# Mutational analysis of a nanobody designed against a plasmid stabilization protein

The target was a plasmid stabilization system protein from the Bacteroidota/Chlorobiota group.

Target sequence: MNFSIVWSEFAESQLDEIYDYYCGEVGKEFAAKFVKGIINEPNKLLTTPFIGQEEELLKGRKIQYRYLVYKNYKLIYSVDLDNGLIRIADVFDTRQNPPKIRRNK

Starting nanobody, numbered sequentially along the chain: ELQLVESGGGLVQAGGSLTVSCAASGFTISSYYMGWSRQAPGKERELVAYITSGGSTNYEDTVKGRFTISRDNAKNTLYLQMNSLKPEDTAMYYCARLHAPVPAPLYWGQGTQVTVSG

Co-folded model of the target and the binder:
Amino acid sequence: MNFSIVWSEFAESQLDEIYDYYCGEVGKEFAAKFVKGIINEPNKLLTTPFIGQEEELLKGRKIQYRYLVYKNYKLIYSVDLDNGLIRIADVFDTRQNPPKIRRNK
Amino acid sequence: ELQLVESGGGLVQAGGSLTVSCAASGFTISSYYMGWSRQAPGKERELVAYITSGGSTNYEDTVKGRFTISRDNAKNTLYLQMNSLKPEDTAMYYCARLHAPVPAPLYWGQGTQVTVSG
């Protein structure tokens, strides 16, 4: 089965926030390189959609969420088998309080 | 829903020209940064040209002066005019919707093959 990657509006907004954060803390060149890394990380899911670890703090929801790790961020995703989609739901900073991951709906 | 369909690829001799097109559906291209990436066999995909939502263009040094990105907003279509083609331009060319302000491709189509011989 061929999968496609879809980013939620919330996940895209997190990319904007991460970019702005690193622009302020380090600089534009670093921020762009860092966010490119986040954007590229899910590409491995196109052939191995279930390789990510199940996200325990999101168990009990109707959708089973998994994650990949890029640096200090979790890329929260789900696999939509019916539509052949990898849905990126959130890009979560693991340095934040873990229960904040529940902000992802 | 979101769909990007590239066309216009083919075989061309070195020094020649070719235009590839991308028909977009499911969104309005003028609201986004749009670009063209290419991937040669065994190499990583690289963004070679993009056009901002405001219409400003940007090019990788290796194609600057030879490639021109443009769009027709009424047709929701993106173009890449490639002139003075070289064998090293041989690649699969992908139309992409980009995440500004990086920019980086978030969505891309199936690609269209451009092969430059000689």

All structures and changes in binding described here were computed rather than measured.

## 1. P103→S/L106→I

In the starting design, the initial reference, CDR3 residue L106 lay against target W7, E12 and I39, while P103 had no stable contact. When assessed, the mutant was predicted to fall far short of the reference. It could not be placed reliably on the target, so contacts offered no explanation. Losing proline may have loosened the loop, but neither mutation was isolated.

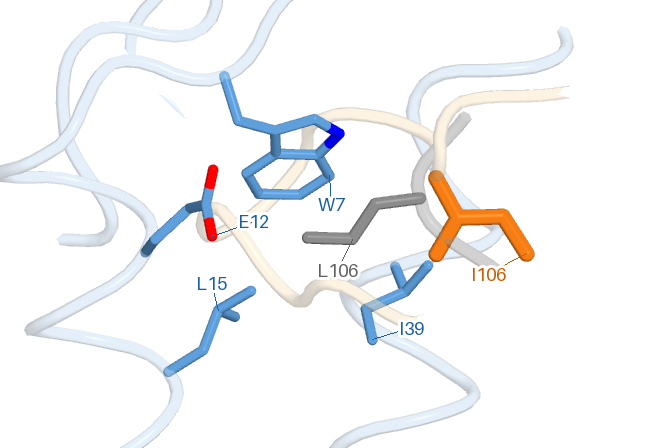
L106→I, overlaid on the earlier pose near target W7, E12, L15 and I39, with the old side chain gray, the new orange and target residues blue. Only one of the repeated predictions is pictured each time, with dashes for its possible hydrogen bonds; the description keeps to bonds found in a majority of the models.

## 2. P101→R/A104→Y

In CDR3, P101 touched target Y19 and A104 touched target I39. Modelled binding moved upward, and this mutant became the reference. R101 met target D16 and Y19 and formed a salt bridge with D20. Y104 rested against target K36, I39 and N40, hydrogen bonding to N40, and framework E1 gained a salt bridge with target R87. Charge pairing with the acidic helix and broader aromatic packing could each have contributed.

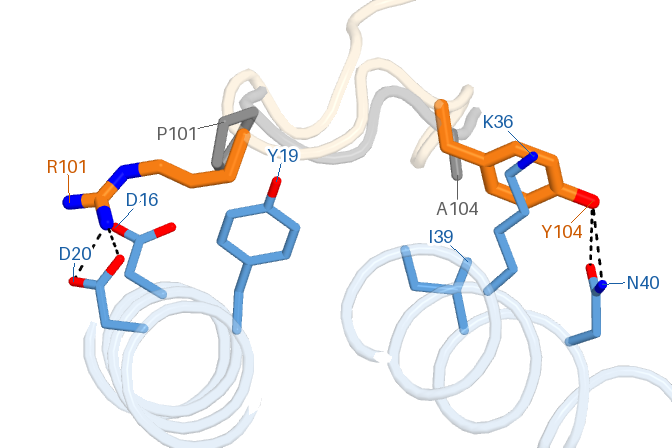
P101→R/A104→Y with target D16, Y19, D20, K36, I39 and N40.

## 3. V102→I

CDR3 residue V102 sat against the helical target residues A32, V35 and K36. The mutant's predicted affinity decreased sharply. Isoleucine kept those neighbours and also reached target Y19, so lost contacts did not explain the result. The site may have been too snug for the larger side chain.

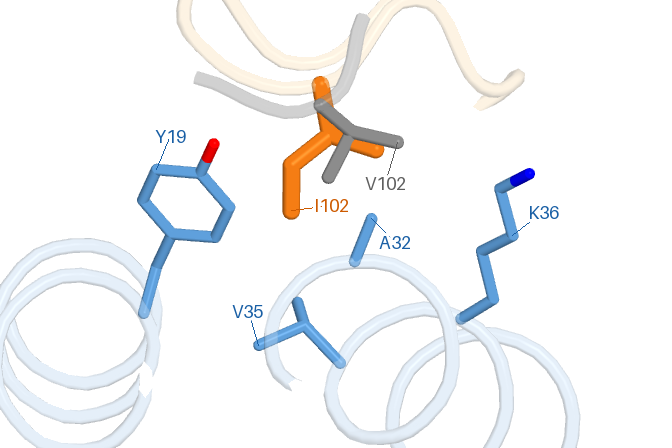
V102→I with target Y19, A32, V35 and K36.

## 4. Y32→A/R97→S

Binder Y32, in CDR1, had no persistent target contact, whereas R97, in CDR3, formed a salt bridge with target E12. The computed result was that binding deteriorated greatly. Neither replacement engaged the target, and although binder V102 reached target Y19, binder Y107 lost its contacts with target W7 and E12. R97 may have both paired with E12 and organized neighbouring interactions, though Y32→A could also have been costly.

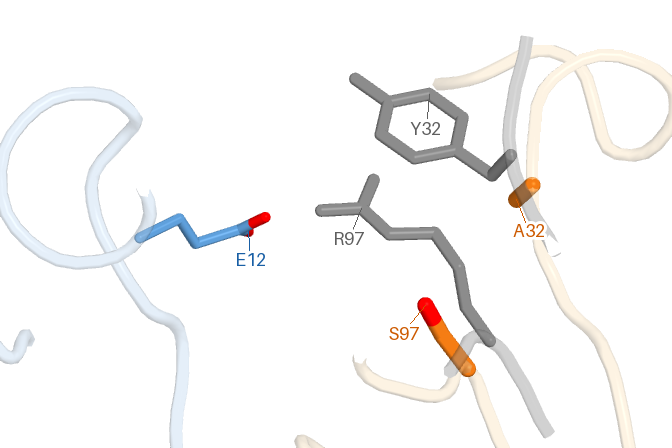
Y32→A/R97→S with target E12.

## 5. R101→Y/Y104→I

Binder R101 contacted target D16, Y19 and D20, while Y104 covered target K36, I39 and N40. The mutant was predicted to engage the target far less strongly than the reference did. No dependable bound arrangement emerged. Removal of the positive charge facing D20 was a plausible cause, but could not be separated from the loss of the ring at 104.

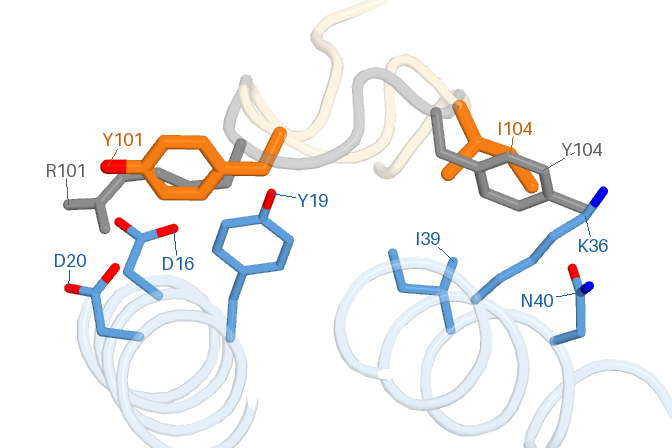
R101→Y/Y104→I with target D16, Y19, D20, K36, I39 and N40.

## 6. R101→K

Binder R101 lay along target D16 and Y19 and paired with D20. When lysine replaced it, predicted binding went down. K101 retained the salt bridge and the Y19 contact but no longer touched D16, while binder V102 gained contact with target Y19. Charge alone therefore seemed insufficient, and arginine's longer reach and flat guanidinium group probably fitted this helix better.

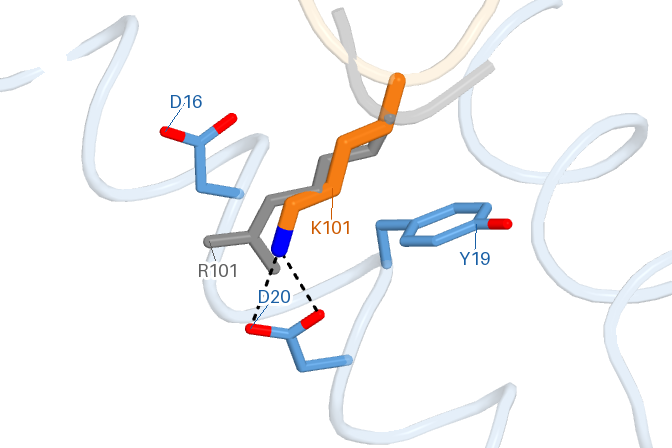
R101→K with target D16, Y19 and D20.

## 7. Y32→T/V102→I

Binder Y32 made no lasting contact, and V102 adjoined target A32, V35 and K36. On assessment, the mutant underperformed the reference in predicted binding. T32 remained unengaged, I102 again added target Y19, and binder R101 lost its packing against target D16. Both mutants containing I102 had now fared poorly, consistent with crowding, although the contacts did not explain the smaller loss here.

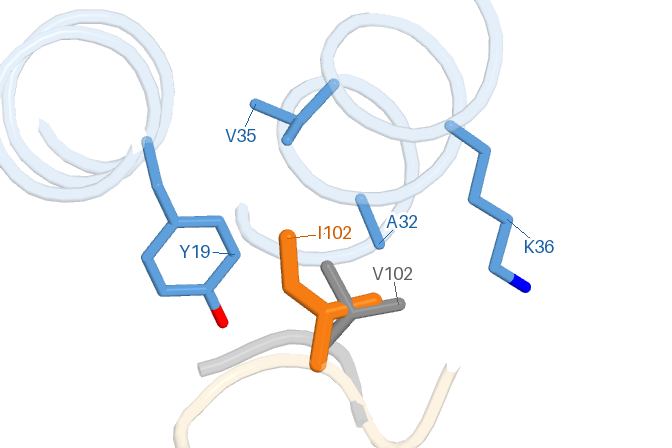
V102→I with target Y19, A32, V35 and K36.

## 8. H99→F/L106→I

CDR3 residue H99 touched target L15 and I39 and hydrogen bonded to D16, while L106 met target W7, E12 and I39. According to the model, binding shifted upward, and both mutations entered the reference. F99 spread across target L15, D16, V35 and I39, and I106 kept W7 and I39. Binder R101 now formed a salt bridge with target D16, while V102 lost target V35. Phenylalanine probably suited this largely hydrophobic patch and may have freed D16 for arginine, although its effect was not isolated.

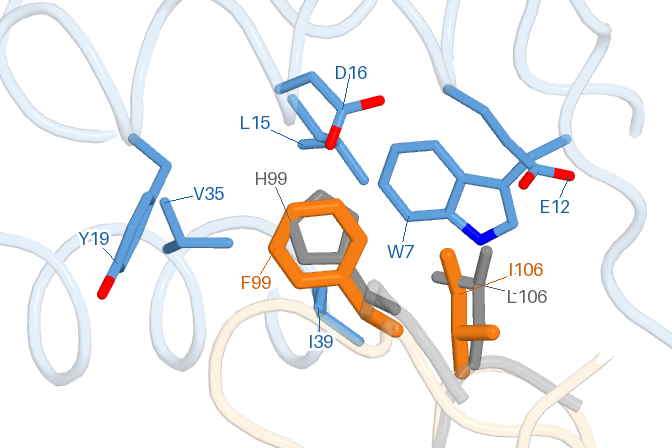
H99→F/L106→I with target W7, E12, L15, D16, Y19, V35 and I39.

## 9. F99→M

Binder F99 was seated against target L15, D16, V35 and I39. The mutant's computed affinity fell steeply. Methionine retained only L15 and V35. Despite some added packing nearby, binder E1, V102 and Y104 lost packing against target L85, A32 and N40, respectively. A flexible chain apparently filled this space less well than a rigid ring.

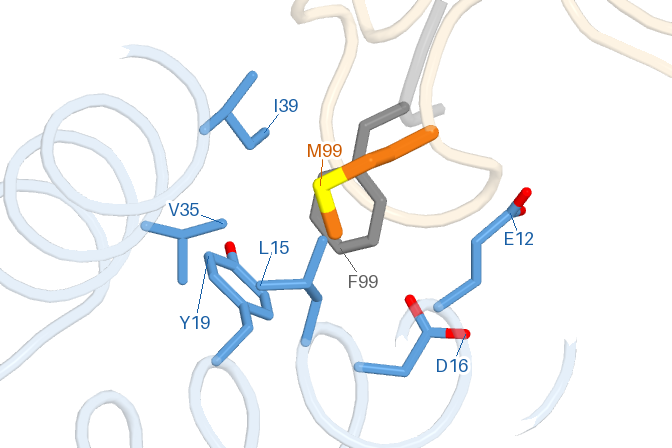
F99→M with target E12, L15, D16, Y19, V35 and I39.

## 10. F99→Y/Y104→A

Binder F99 bordered target L15, D16, V35 and I39, and Y104 bordered target K36, I39 and N40. Overall, predicted binding held about steady, and the reference was retained. Y99 preserved the ring's contacts and added hydrogen bonds to the target's D16 side chain and the backbone of L15 and D16. A104 only grazed K36 and I39, while binder V102 regained target V35. Either Y104 contributed little or the new contacts offset its loss.

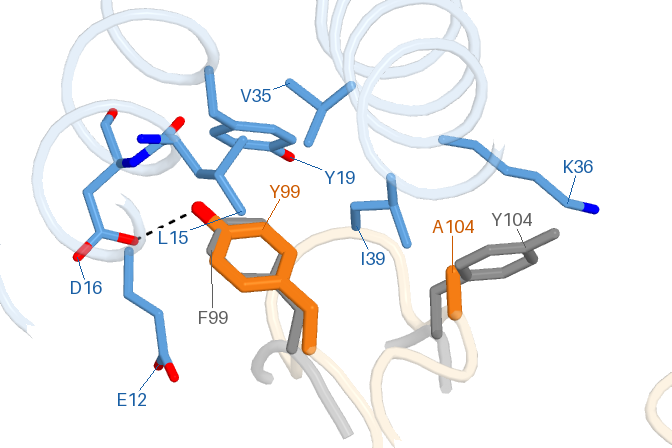
F99→Y/Y104→A with target L15, D16, V35, K36 and I39.

## 11. Y107→Q

CDR3 residue Y107 lay on the target strand at V6 and W7, hydrogen bonding to the W7 backbone and to E12. The mutant was expected to hold the target more strongly than the reference did, and replaced it. Q107 merely brushed target I5 and V6, while binder I106 gained contact with target E12. These contacts did not readily explain the gain, though removing the bulky ring may have let the loop settle.

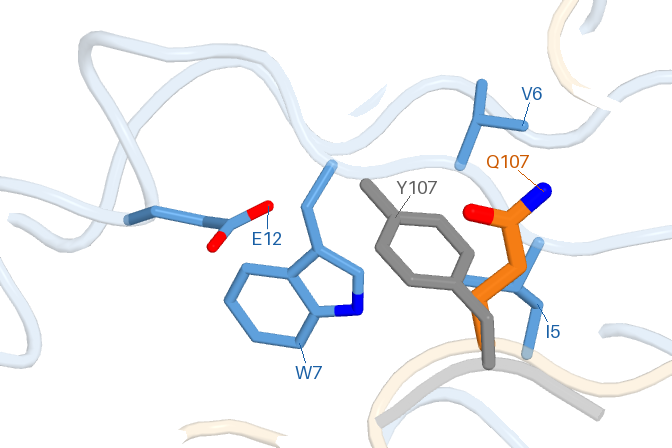
Y107→Q with target I5, V6, W7 and E12.

## 12. Y104→A/I106→L

Binder Y104 touched target K36, I39 and N40, and I106 touched target W7, E12 and I39. With both mutations made, modelled binding stayed roughly where it was, and neither was carried forward. A104 kept only I39, L106 matched isoleucine's contacts, and binder V102 recovered target V35. This further neutral result with A104 suggested that the tyrosine was dispensable, although compensation remained possible.

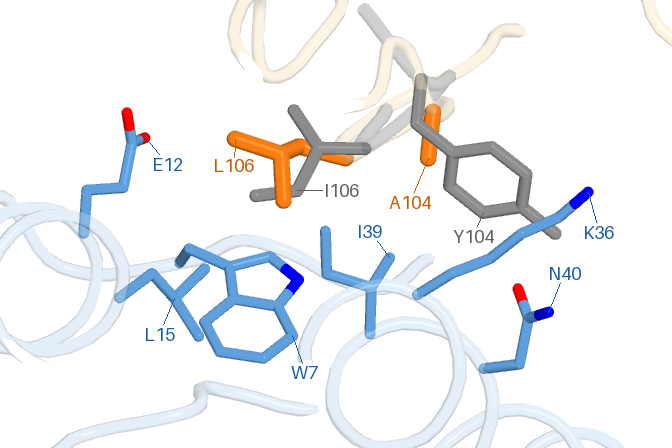
Y104→A/I106→L with target W7, E12, L15, K36, I39 and N40.

## 13. F99→L/V102→I

Binder F99 spanned target L15, D16, V35 and I39, while V102 met target A32 and K36. Evaluated computationally, the mutant performed worse than the reference. L99 reached only L15, and I102 shifted to target Y19 and V35. New contacts elsewhere, including a hydrogen bond from binder Q110 to target S4, did not make up the difference. Both the missing ring and the extra bulk at 102 were plausible causes.

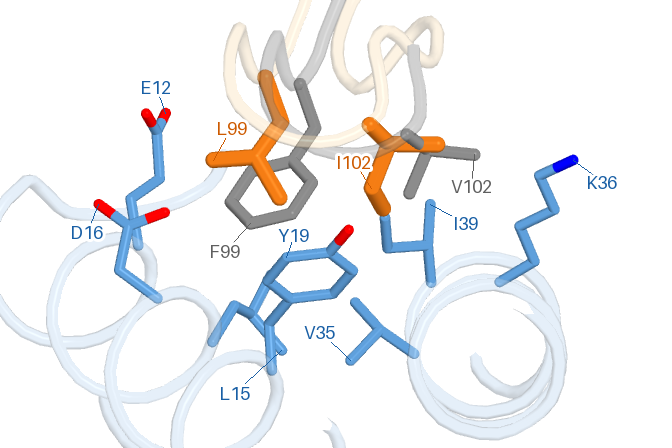
F99→L/V102→I with target L15, D16, Y19, V35, K36 and I39.

## 14. R101→K/Y104→A

Binder R101 formed salt bridges with target D16 and D20 and engaged Y19 through packing and a backbone hydrogen bond; Y104 covered target K36, I39 and N40. Predicted binding moved downward relative to the reference. K101 kept the salt bridges and packing but lacked the hydrogen bond, and A104 scarcely reached K36 and I39. Binder V102 exchanged target A32 for V35. Lysine was the likelier cause, since it had also been unfavorable alone.

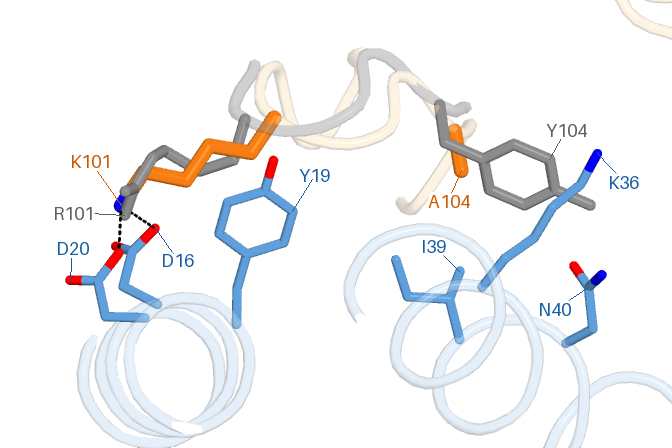
R101→K/Y104→A with target D16, Y19, D20, K36, I39 and N40.

## 15. R101→M

Binder R101 bridged target D16 and D20 beside Y19. The mutant's expected affinity dropped markedly. Methionine still leaned on Y19 but made none of arginine's polar interactions. Because it is long yet uncharged, the result suggested that pairing with the aspartates supplied much of this position's value.

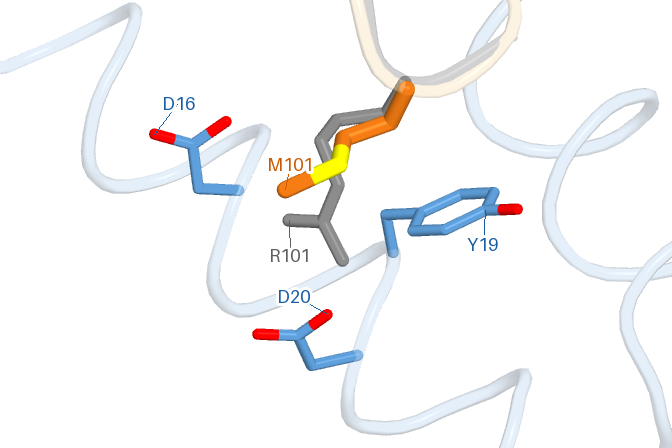
R101→M with target D16, Y19 and D20.

## 16. R101→Y/I106→M

Binder R101 engaged target D16, Y19 and D20, while I106 abutted target W7, E12 and I39. The prediction was that binding deteriorated severely. Y101 touched D16 and Y19 without salt bridges, M106 kept isoleucine's partners, and binder V102 lost target K36. The missing charge was again the likeliest explanation, although a cost from M106 could not be excluded.

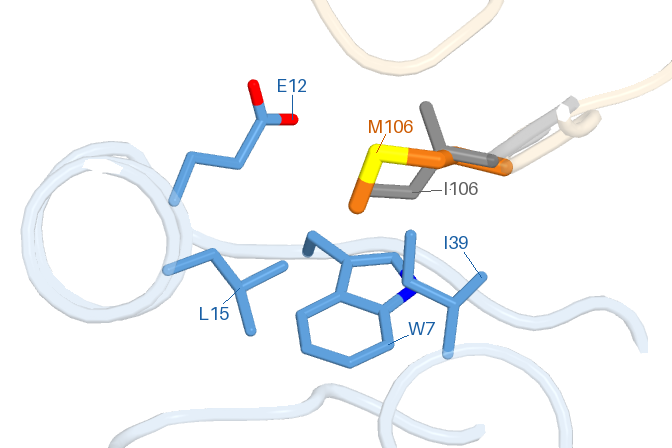
I106→M with target W7, E12, L15 and I39.

## The resulting design and the target's preferences

The best design was mutant 11, carrying H99→F/P101→R/A104→Y/L106→I/Y107→Q. It was predicted to bind far better than the starting nanobody, with a confidently modelled interface.

Final sequence: ELQLVESGGGLVQAGGSLTVSCAASGFTISSYYMGWSRQAPGKERELVAYITSGGSTNYEDTVKGRFTISRDNAKNTLYLQMNSLKPEDTAMYYCARLFARVPYPIQWGQGTQVTVSG

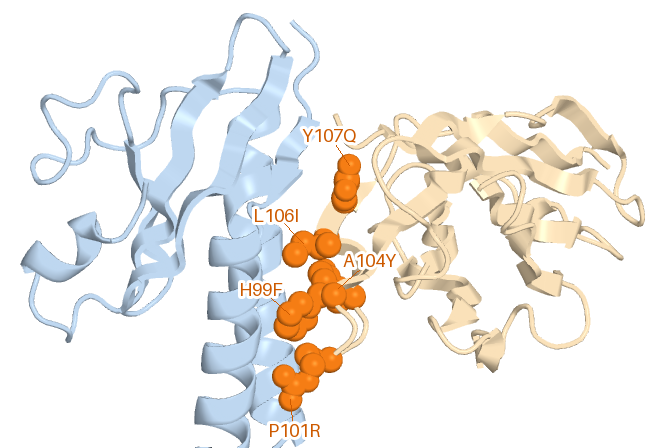
The whole final complex, with the target pale blue, the binder pale orange and side chains differing from the start as orange spheres.

The predictions favored an interface carried by CDR3, combining positive charge with hydrophobic packing. They preferred arginine at 101, facing target D16 and D20, an aromatic ring at 99, against target L15, V35 and I39, and compact valine at 102. They also supported keeping R97 opposite target E12, although it was replaced only in a double mutant.

Other binder positions appeared more tolerant. In paired mutations, 104 accepted tyrosine or alanine, and 106 accepted isoleucine or leucine beside target W7 and I39. At 107, glutamine was preferred to tyrosine despite making little contact. Framework E1, against target L85 and R87, and W108, against target N43, were never varied.

Predicted binding suffered in mutants with lysine or, more severely, an uncharged residue at 101, methionine or leucine at 99, or isoleucine at 102. Replacing P103 also appeared risky, since the mutation that accompanied it, L106→I, was later tolerated in a different background.